Q: The target is the Co-chaperone DjlA N-terminal domain-containing protein from Marinimicrobia bacterium, and the binder is a nanobody, numbered straight along its chain.
Target sequence: MDNQPEMTPLEAVTHLFVCLILADGRMDFEEREAWADAITELFPNHTEGRAVDFMQDASRTILMMDSFGRRNYAVGLCSMIKAHFSDDDLQNKFGPKVASLVEADGMVFSSEKEMVEDIEKELGIKITLED
Starting nanobody sequence: QVQLQESGGGLVQAGGSLRLSCAASGTSLPIYAMGWYRQAPGKERELVAGILDGGSTNYADSVKGRFTISRDNAKNTVYLQMNSLKPEDTAVYYCAVYIVLDPPYFLLRQYWGQGTQVTVSS

Predicted starting complex, target first:
Amino acid sequence: MDNQPEMTPLEAVTHLFVCLILADGRMDFEEREAWADAITELFPNHTEGRAVDFMQDASRTILMMDSFGRRNYAVGLCSMIKAHFSDDDLQNKFGPKVASLVEADGMVFSSEKEMVEDIEKELGIKITLED
Amino acid sequence: QVQLQESGGGLVQAGGSLRLSCAASGTSLPIYAMGWYRQAPGKERELVAGILDGGSTNYADSVKGRFTISRDNAKNTVYLQMNSLKPEDTAVYYCAVYIVLDPPYFLLRQYWGQGTQVTVSS
Repeated sequence: MDNQPEMTPLEAVTHLFVCLILADGRMDFEEREAWADAITELFPNHTEGRAVDFMQDASRTILMMDSFGRRNYAVGLCSMIKAHFSDDDLQNKFGPKVASLVEADGMVFSSEKEMVEDIEKELGIKITLED
Repeated sequence: QVQLQESGGGLVQAGGSLRLSCAASGTSLPIYAMGWYRQAPGKERELVAGILDGGSTNYADSVKGRFTISRDNAKNTVYLQMNSLKPEDTAVYYCAVYIVLDPPYFLLRQYWGQGTQVTVSS
């Protein structure tokens, strides 16, 4: 009973996005806005205050992890995300938003690429990134 | 102009102890998180321990039970008490802090110290 994490889909997606955002040790306006755009599309009825709370909680959790820990965490989040979205929504809504987030700063780091590959595998989708 | 001043490194025999300190200055903005990383020759920089403004901590598995992180928010200073040191703890230890640059958007910036050498002889 108390071993069941109570993480909502909005929370899980936000934590996954923060894993990608903090790969270079900072959260810039463009990445923050890419997350906000993704949440608006994926959760059109979300409460803005709650989404911001999840962003801050995610940062508290993820800043305390090394790169290996962040990859393992992201993989675990994917199972919760997969349970919430249809295969079509994962491929046609979720995937493009991950791509937009990763490309928001104009560069794709190798650590981000590895995490995107993990996400592709866990969700069963293809995420196309620019070189 | 955020400045991080590290101290407390040095040479110690295996089984010994050291206490690292890092004081952050040059900002009135909130320091969200503080931590210690280390980099041994030929290896990637790894997180050793971190501490949030509310006091929550995390440790690398390799140092759990031996190292203790703490912070003094009044002094913007983070400490790393390193006990039962082993030769594999030999590394340059770096202080890092995360500062909130724009609270309404929750923008973060990481800052690094210059590092302090810890050498553990067998």
Every structure and every effect on binding discussed here comes from a structure prediction model, not from a laboratory test. Trial 1 makes one mutation in CDR3, F106I. How does it fare?

A: F106I is predicted to diminish binding, so the starting design remains the running best. In that design, F106 lies against the target's Q56 and S59. The model gives no reliable placement for I106, so its new contacts can't be read. A likely reason is that isoleucine lacks the broad, flat ring that phenylalanine lays over these two residues.

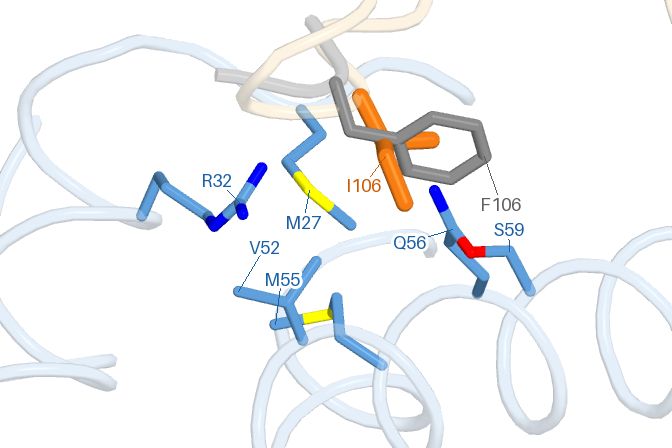
Close-up of F106I, with the old side chain gray, the new one orange and the target's M27, R32, V52, M55, Q56 and S59 blue. Only one of the repeated predictions is pictured each time, with dashes for its possible hydrogen bonds; some don't hold up in repeat predictions, and the text doesn't count them.

Q: Trial 2 pairs A33D in CDR1 with N58L in CDR2. What is the prediction?

A: The pair is predicted to be damaging, and the running best is unchanged. Binder A33 only grazes the target's L63, while the side chain of N58 hydrogen-bonds to the backbone of target M64 and also rests against that residue. Neither new side chain is placed with confidence. Leucine can't make a side-chain hydrogen bond, which may be part of the cost, but the two mutations were not separated.

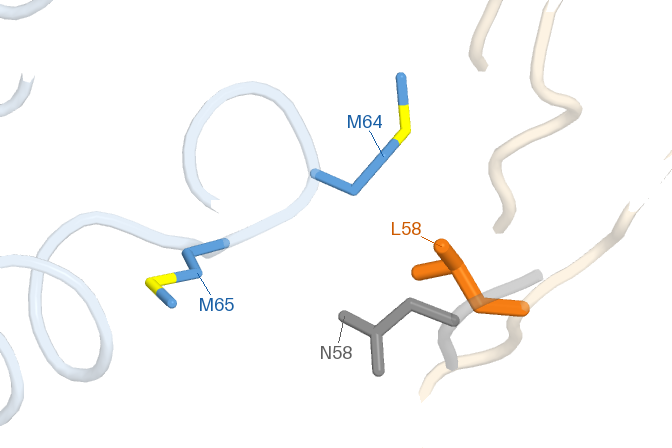
Close-up of N58L beside the target's M64 and M65.

Q: Trial 3 changes two CDR2 positions, G50Q and L52E. What happens?

A: Together they are predicted to diminish binding, and neither is carried forward. L52 sits against target R60 and M64, with G50 just touching M64. The model is unsure where Q50 and E52 go. Trading a greasy leucine for a charged glutamate probably suits M64 poorly, though the share owed to G50Q is unknown.

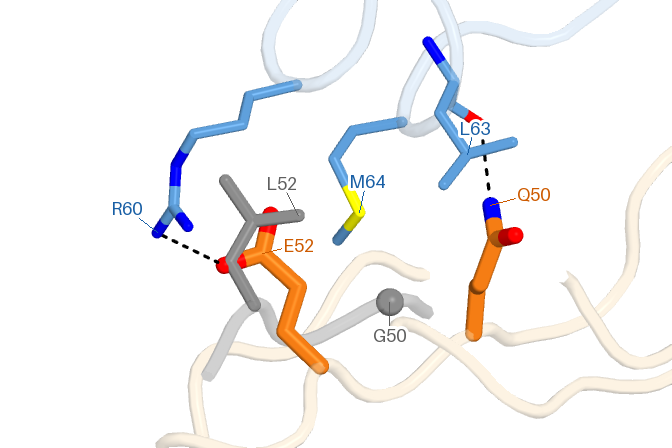
Close-up of L52E and G50Q near the target's R60, L63 and M64.

Q: Trial 4 combines L52M in CDR2 with F106S in CDR3. And this pair?

A: It is predicted to be damaging, leaving the starting design in place. L52 covers target R60 and M64, and F106 covers target Q56 and S59, so the pair alters two contact points at once. Neither replacement has a dependable position. Serine is much smaller than phenylalanine and probably leaves surface uncovered, but the result can't be assigned to either mutation.

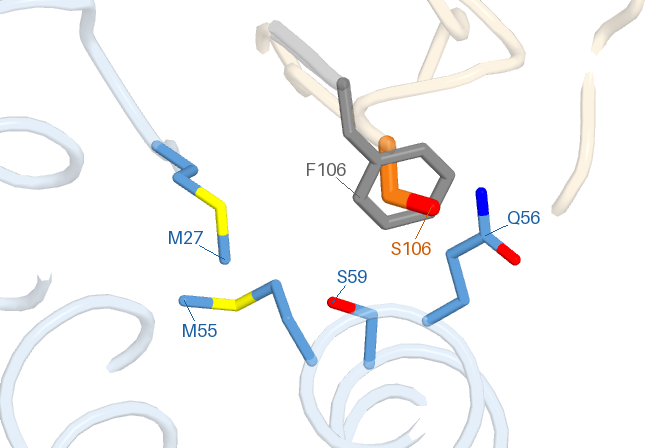
Close-up of F106S near the target's M27, M55, Q56 and S59.

Q: Trial 5 makes a single mutation in CDR2, L52R. Does that change the picture?

A: L52R, on its own, is predicted to diminish binding, and the running best stands. The leucine's contacts with target R60 and M64 are again the ones at stake, and R52 has no trustworthy pose. Arginine puts a positive charge where a greasy side chain met M64, close to the equally positive R60, which is a plausible reason for the loss.

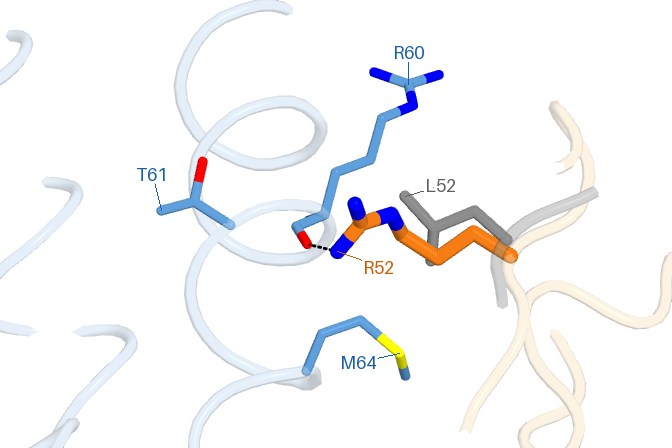
Close-up of L52R near the target's R60, T61 and M64.

Q: Trial 6 turns to CDR3 with Y98E. What is predicted?

A: Y98E is predicted to be severely damaging, and it is dropped. Y98 lies against the target's G25 and L63. The placement of E98 is too uncertain to interpret. Glutamate is charged and has no ring, so it is probably a poor partner for greasy L63.

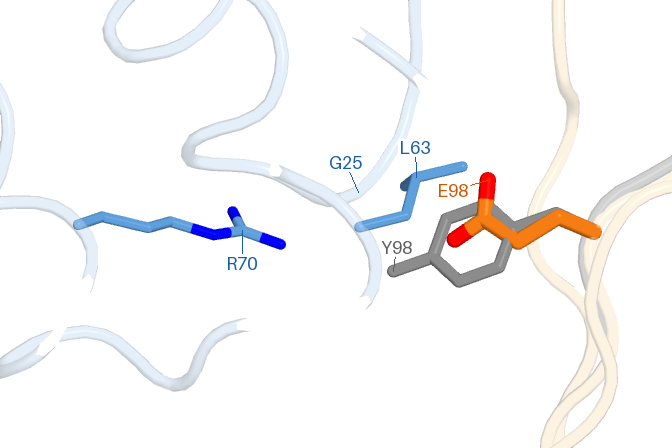
Close-up of Y98E, laid onto the earlier design's pose, near the target's G25, L63 and R70.

Q: Trial 7 mutates a glycine in CDR2, G54D. How does it come out?

A: G54D is predicted to boost binding and becomes the new running best. G54 has no lasting contact with the target, whereas D54 forms a salt bridge with target R60. Binder R109 also comes to lie against target R26. The likeliest reason is that position 54 now has a side chain able to engage R60.

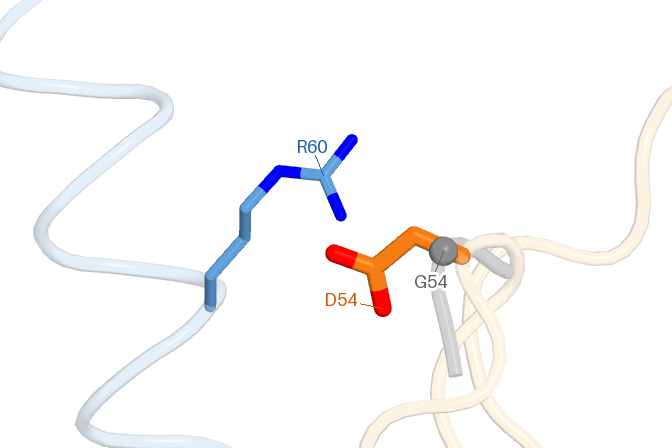
Close-up of G54D beside the target's R60.

Q: With D54 in place, trial 8 makes G50Y and I51V, both in CDR2. What follows?

A: Binding is predicted to diminish, so the D54 design stays as the running best. G50 and I51 each make only slight contact with target M64, and neither Y50 nor V51 is placed with confidence. A bulky tyrosine may crowd a spot that held glycine, but the pair doesn't show which mutation matters.

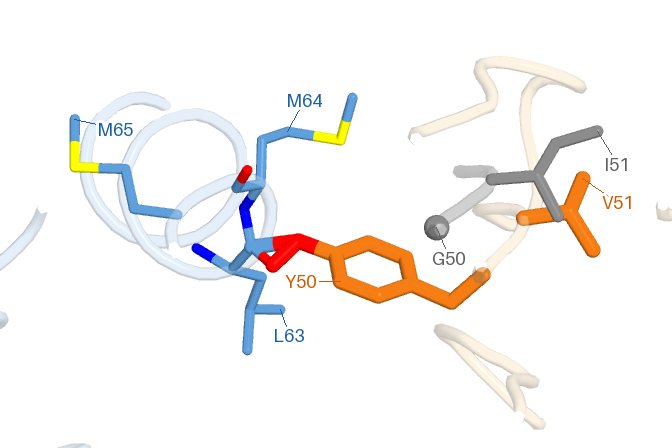
Close-up of G50Y and I51V near the target's L63, M64 and M65.

Q: Trial 9 joins D53N in CDR2 to L107D in CDR3. What is the outcome?

A: The pair is predicted to be damaging and is not kept. In the running best, D53 forms a salt bridge with target R60, and L107 rests on target F29 and R32. N53 has no steady contact; D107 gains a salt bridge with R32 and touches D28, but leaves F29. Elsewhere, binder Y32 loses its packing against R60, L47 its contact with M65, and F106 its contact with Q56. The new salt bridge probably doesn't repay these losses, whose source can't be split between the two mutations.

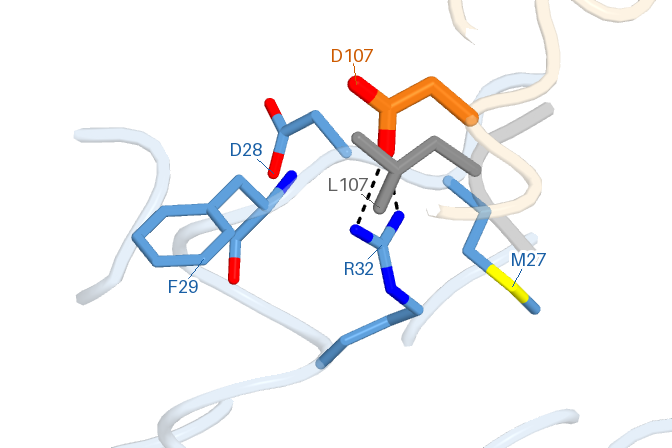
Close-up of L107D near the target's M27, D28, F29 and R32.

Q: Trial 10 returns to position 54 in CDR2 with D54I. Does it matter?

A: D54I is predicted to be tolerated, with binding about level, so D54 is retained. The salt bridge to target R60 disappears, but I54 lies against that same arginine, and binder Y32 picks up a contact with target S59. This suggests that reaching R60 matters more here than carrying a negative charge.

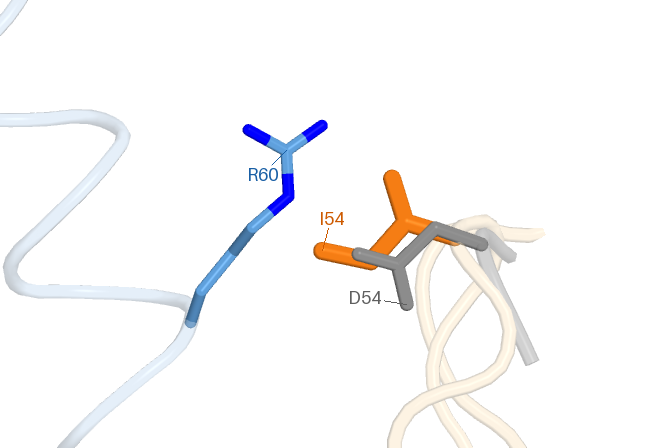
Close-up of D54I beside the target's R60.

Q: Trial 11 goes back to CDR3 with Y98W. What does the larger ring do?

A: Y98W is predicted to be advantageous, and W98 joins D54 in the running best. Y98 touched target G25 and L63; W98 keeps both, adds L22, and its side chain hydrogen-bonds to the backbone of L63. Binder L47 gains a backbone hydrogen bond to target D66, and L107 reaches D28. Tryptophan's wider aromatic surface probably suits this greasy patch.

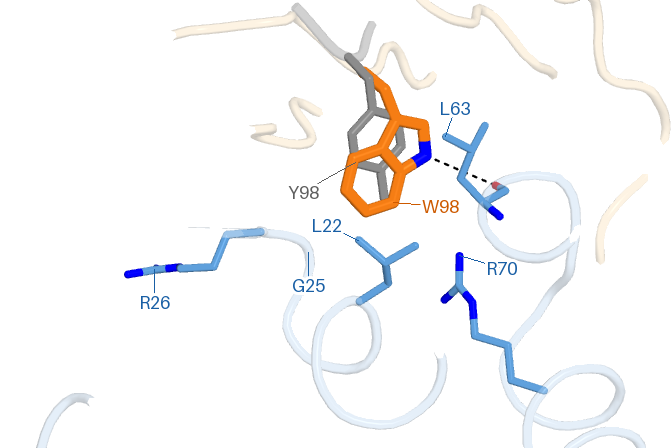
Close-up of Y98W near the target's L22, G25, R26, L63 and R70.

Q: Trial 12 sets S56P in CDR2 alongside P104T in CDR3. What is predicted?

A: This pair is predicted to boost binding, and both mutations enter the running best. The contacts don't explain why. S56 brushes target R60, and P56 does little more, just reaching M64 as well. Position 104 has no steady contact before or after, and binder D53 even loses its salt bridge with R60. The gain belongs to the pair, not to either mutation.

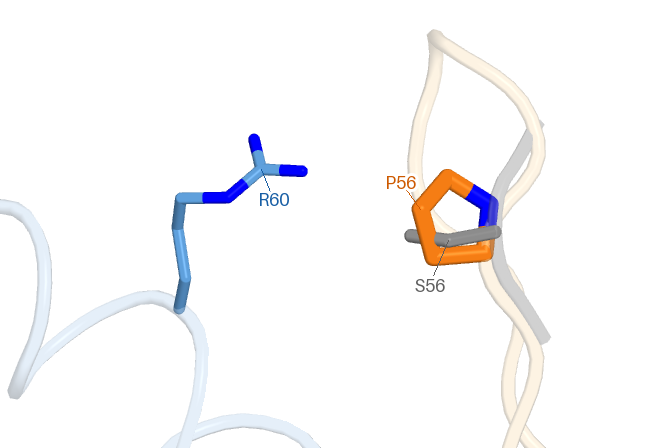
Close-up of S56P beside the target's R60.

Q: Trial 13 puts L52N in CDR2 together with W98Y in CDR3, which undoes the earlier tryptophan. How does that go?

A: The pair is predicted to diminish binding heavily, and the running best keeps L52 and W98. N52 still touches target M64 but no longer R60. Y98 holds on to G25 and L63 and gains a hydrogen bond to R70, but gives up L22 and the bond to the backbone of L63. Binder D53 regains its salt bridge with R60, while Y37 loses its contact with D66. Less greasy and aromatic surface is a reasonable explanation, though the two mutations share the blame.

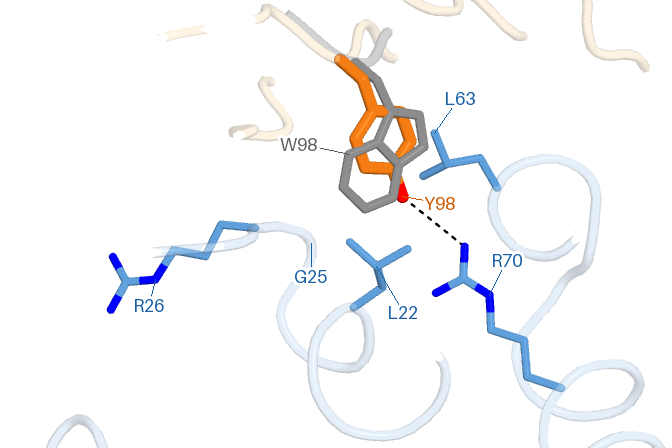
Close-up of W98Y near the target's L22, G25, R26, L63 and R70.

Q: Trial 14 makes the small change S28T in CDR1. Any effect?

A: S28T is predicted to be tolerated, with no real change in binding, and S28 is kept. Neither the serine nor the threonine has a steady contact with the target, which fits the flat result.

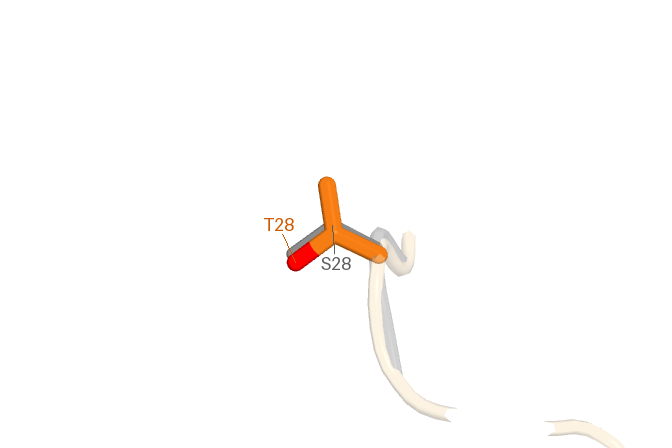
Close-up of S28T, where no target residue is near enough to be drawn.

Q: Trial 15 places a negative charge in CDR3 with Y105E. What is the prediction?

A: Y105E is predicted to be tolerated, about equal to the running best, which keeps Y105. The tyrosine rests on target F29, and its backbone hydrogen-bonds to target R32. E105 keeps the backbone bond but loses F29, and binder Y32 loses its hydrogen bond to R60. A negative charge near R32 may make up for the lost ring contact.

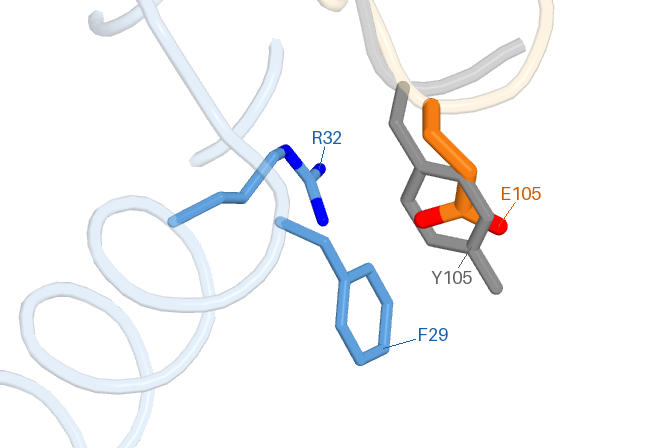
Close-up of Y105E near the target's F29 and R32.

Q: Trial 16 tries the opposite charge at the same position, Y105R. How does it compare?

A: Y105R is predicted to be severely damaging, and Y105 stays. The listed contacts alone would not suggest this: R105 still lies against target F29 and keeps the backbone bond to R32, and binder R109 even gains a salt bridge with target D28. Repulsion between R105 and the positive R32 is a possible cause, and it agrees with glutamate being accepted here.

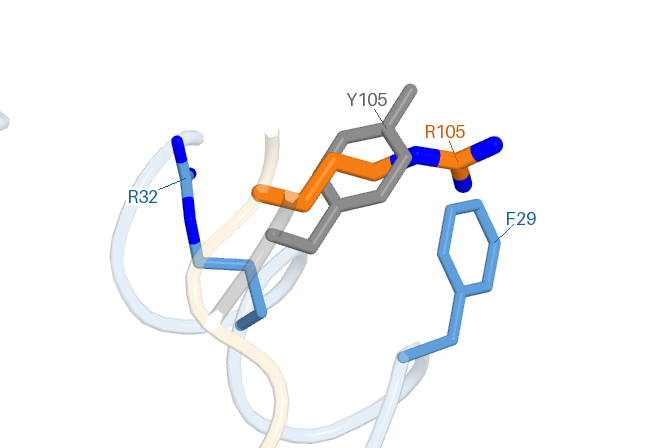
Close-up of Y105R near the target's F29 and R32.

Q: Trial 17 introduces two tyrosines, A33Y in CDR1 and R109Y in CDR3. What is predicted?

A: Together they are predicted to diminish binding greatly, so neither is adopted. Y33 gains packing against target L63 and M64 and a side-chain hydrogen bond to the backbone of L63. R109 sits near the like-charged target R26, and Y109 lies against it; W98 touches R26 too. Yet binder Y32 loses its hydrogen bond to R60, Y37 its contact with D66, and L47 its backbone bond to D66. Those losses may outweigh the gains, but the contacts don't settle it.

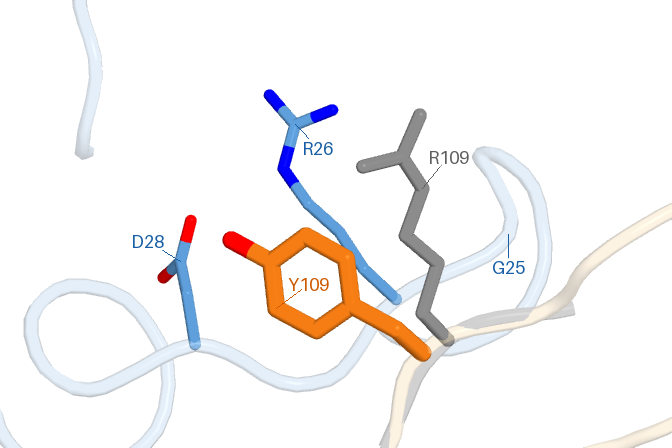
Close-up of R109Y near the target's G25, R26 and D28.

Q: Which design is the overall best, and which mutations does it carry?

A: It is the running best from trial 12, carrying G54D, S56P, Y98W and P104T. It is predicted to bind far better than the starting design.
Final nanobody sequence: QVQLQESGGGLVQAGGSLRLSCAASGTSLPIYAMGWYRQAPGKERELVAGILDDGPTNYADSVKGRFTISRDNAKNTVYLQMNSLKPEDTAVYYCAVWIVLDPTYFLLRQYWGQGTQVTVSS

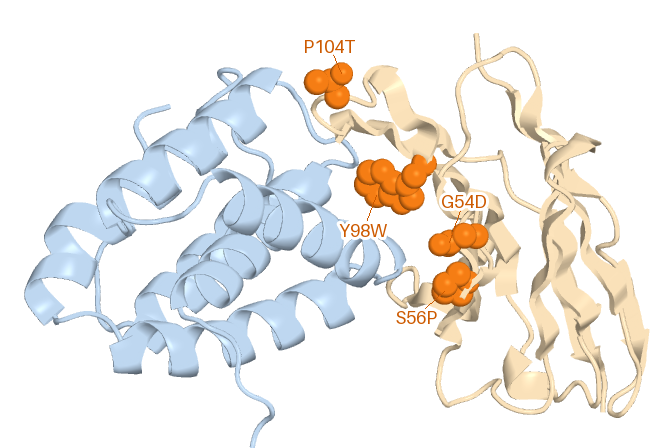
The whole final complex, with the target pale blue, the binder pale orange and the side chains that differ from the start shown as orange spheres.

Q: What, then, does this target want from a binder?

A: The predictions favor a broad aromatic at 98, set against the target's L22, G25 and L63. Tryptophan beats tyrosine there, and glutamate is to be avoided. They favor phenylalanine at 106 over Q56 and S59, since isoleucine alone is damaging. At 52 they favor leucine against R60 and M64: arginine alone does harm, while glutamate, methionine and asparagine failed only in company with other mutations.

Position 54 should reach R60, and either aspartate or isoleucine serves. Position 105, beside F29 and R32, accepts tyrosine or glutamate but not arginine, so added positive charge near the target's arginines looks risky.

Other lessons are less certain. Keeping N58 for its bond to the M64 backbone, L107 against D28 and F29, and small residues at 33 and 50 is prudent, but each was changed only alongside another mutation. S56P and P104T help as a pair, for reasons the contacts don't reveal. The backbone bonds from L108 to target M27 and from Q110 to target G25 persist in the final design, so a binder would do well to preserve the CDR3 shape that allows them.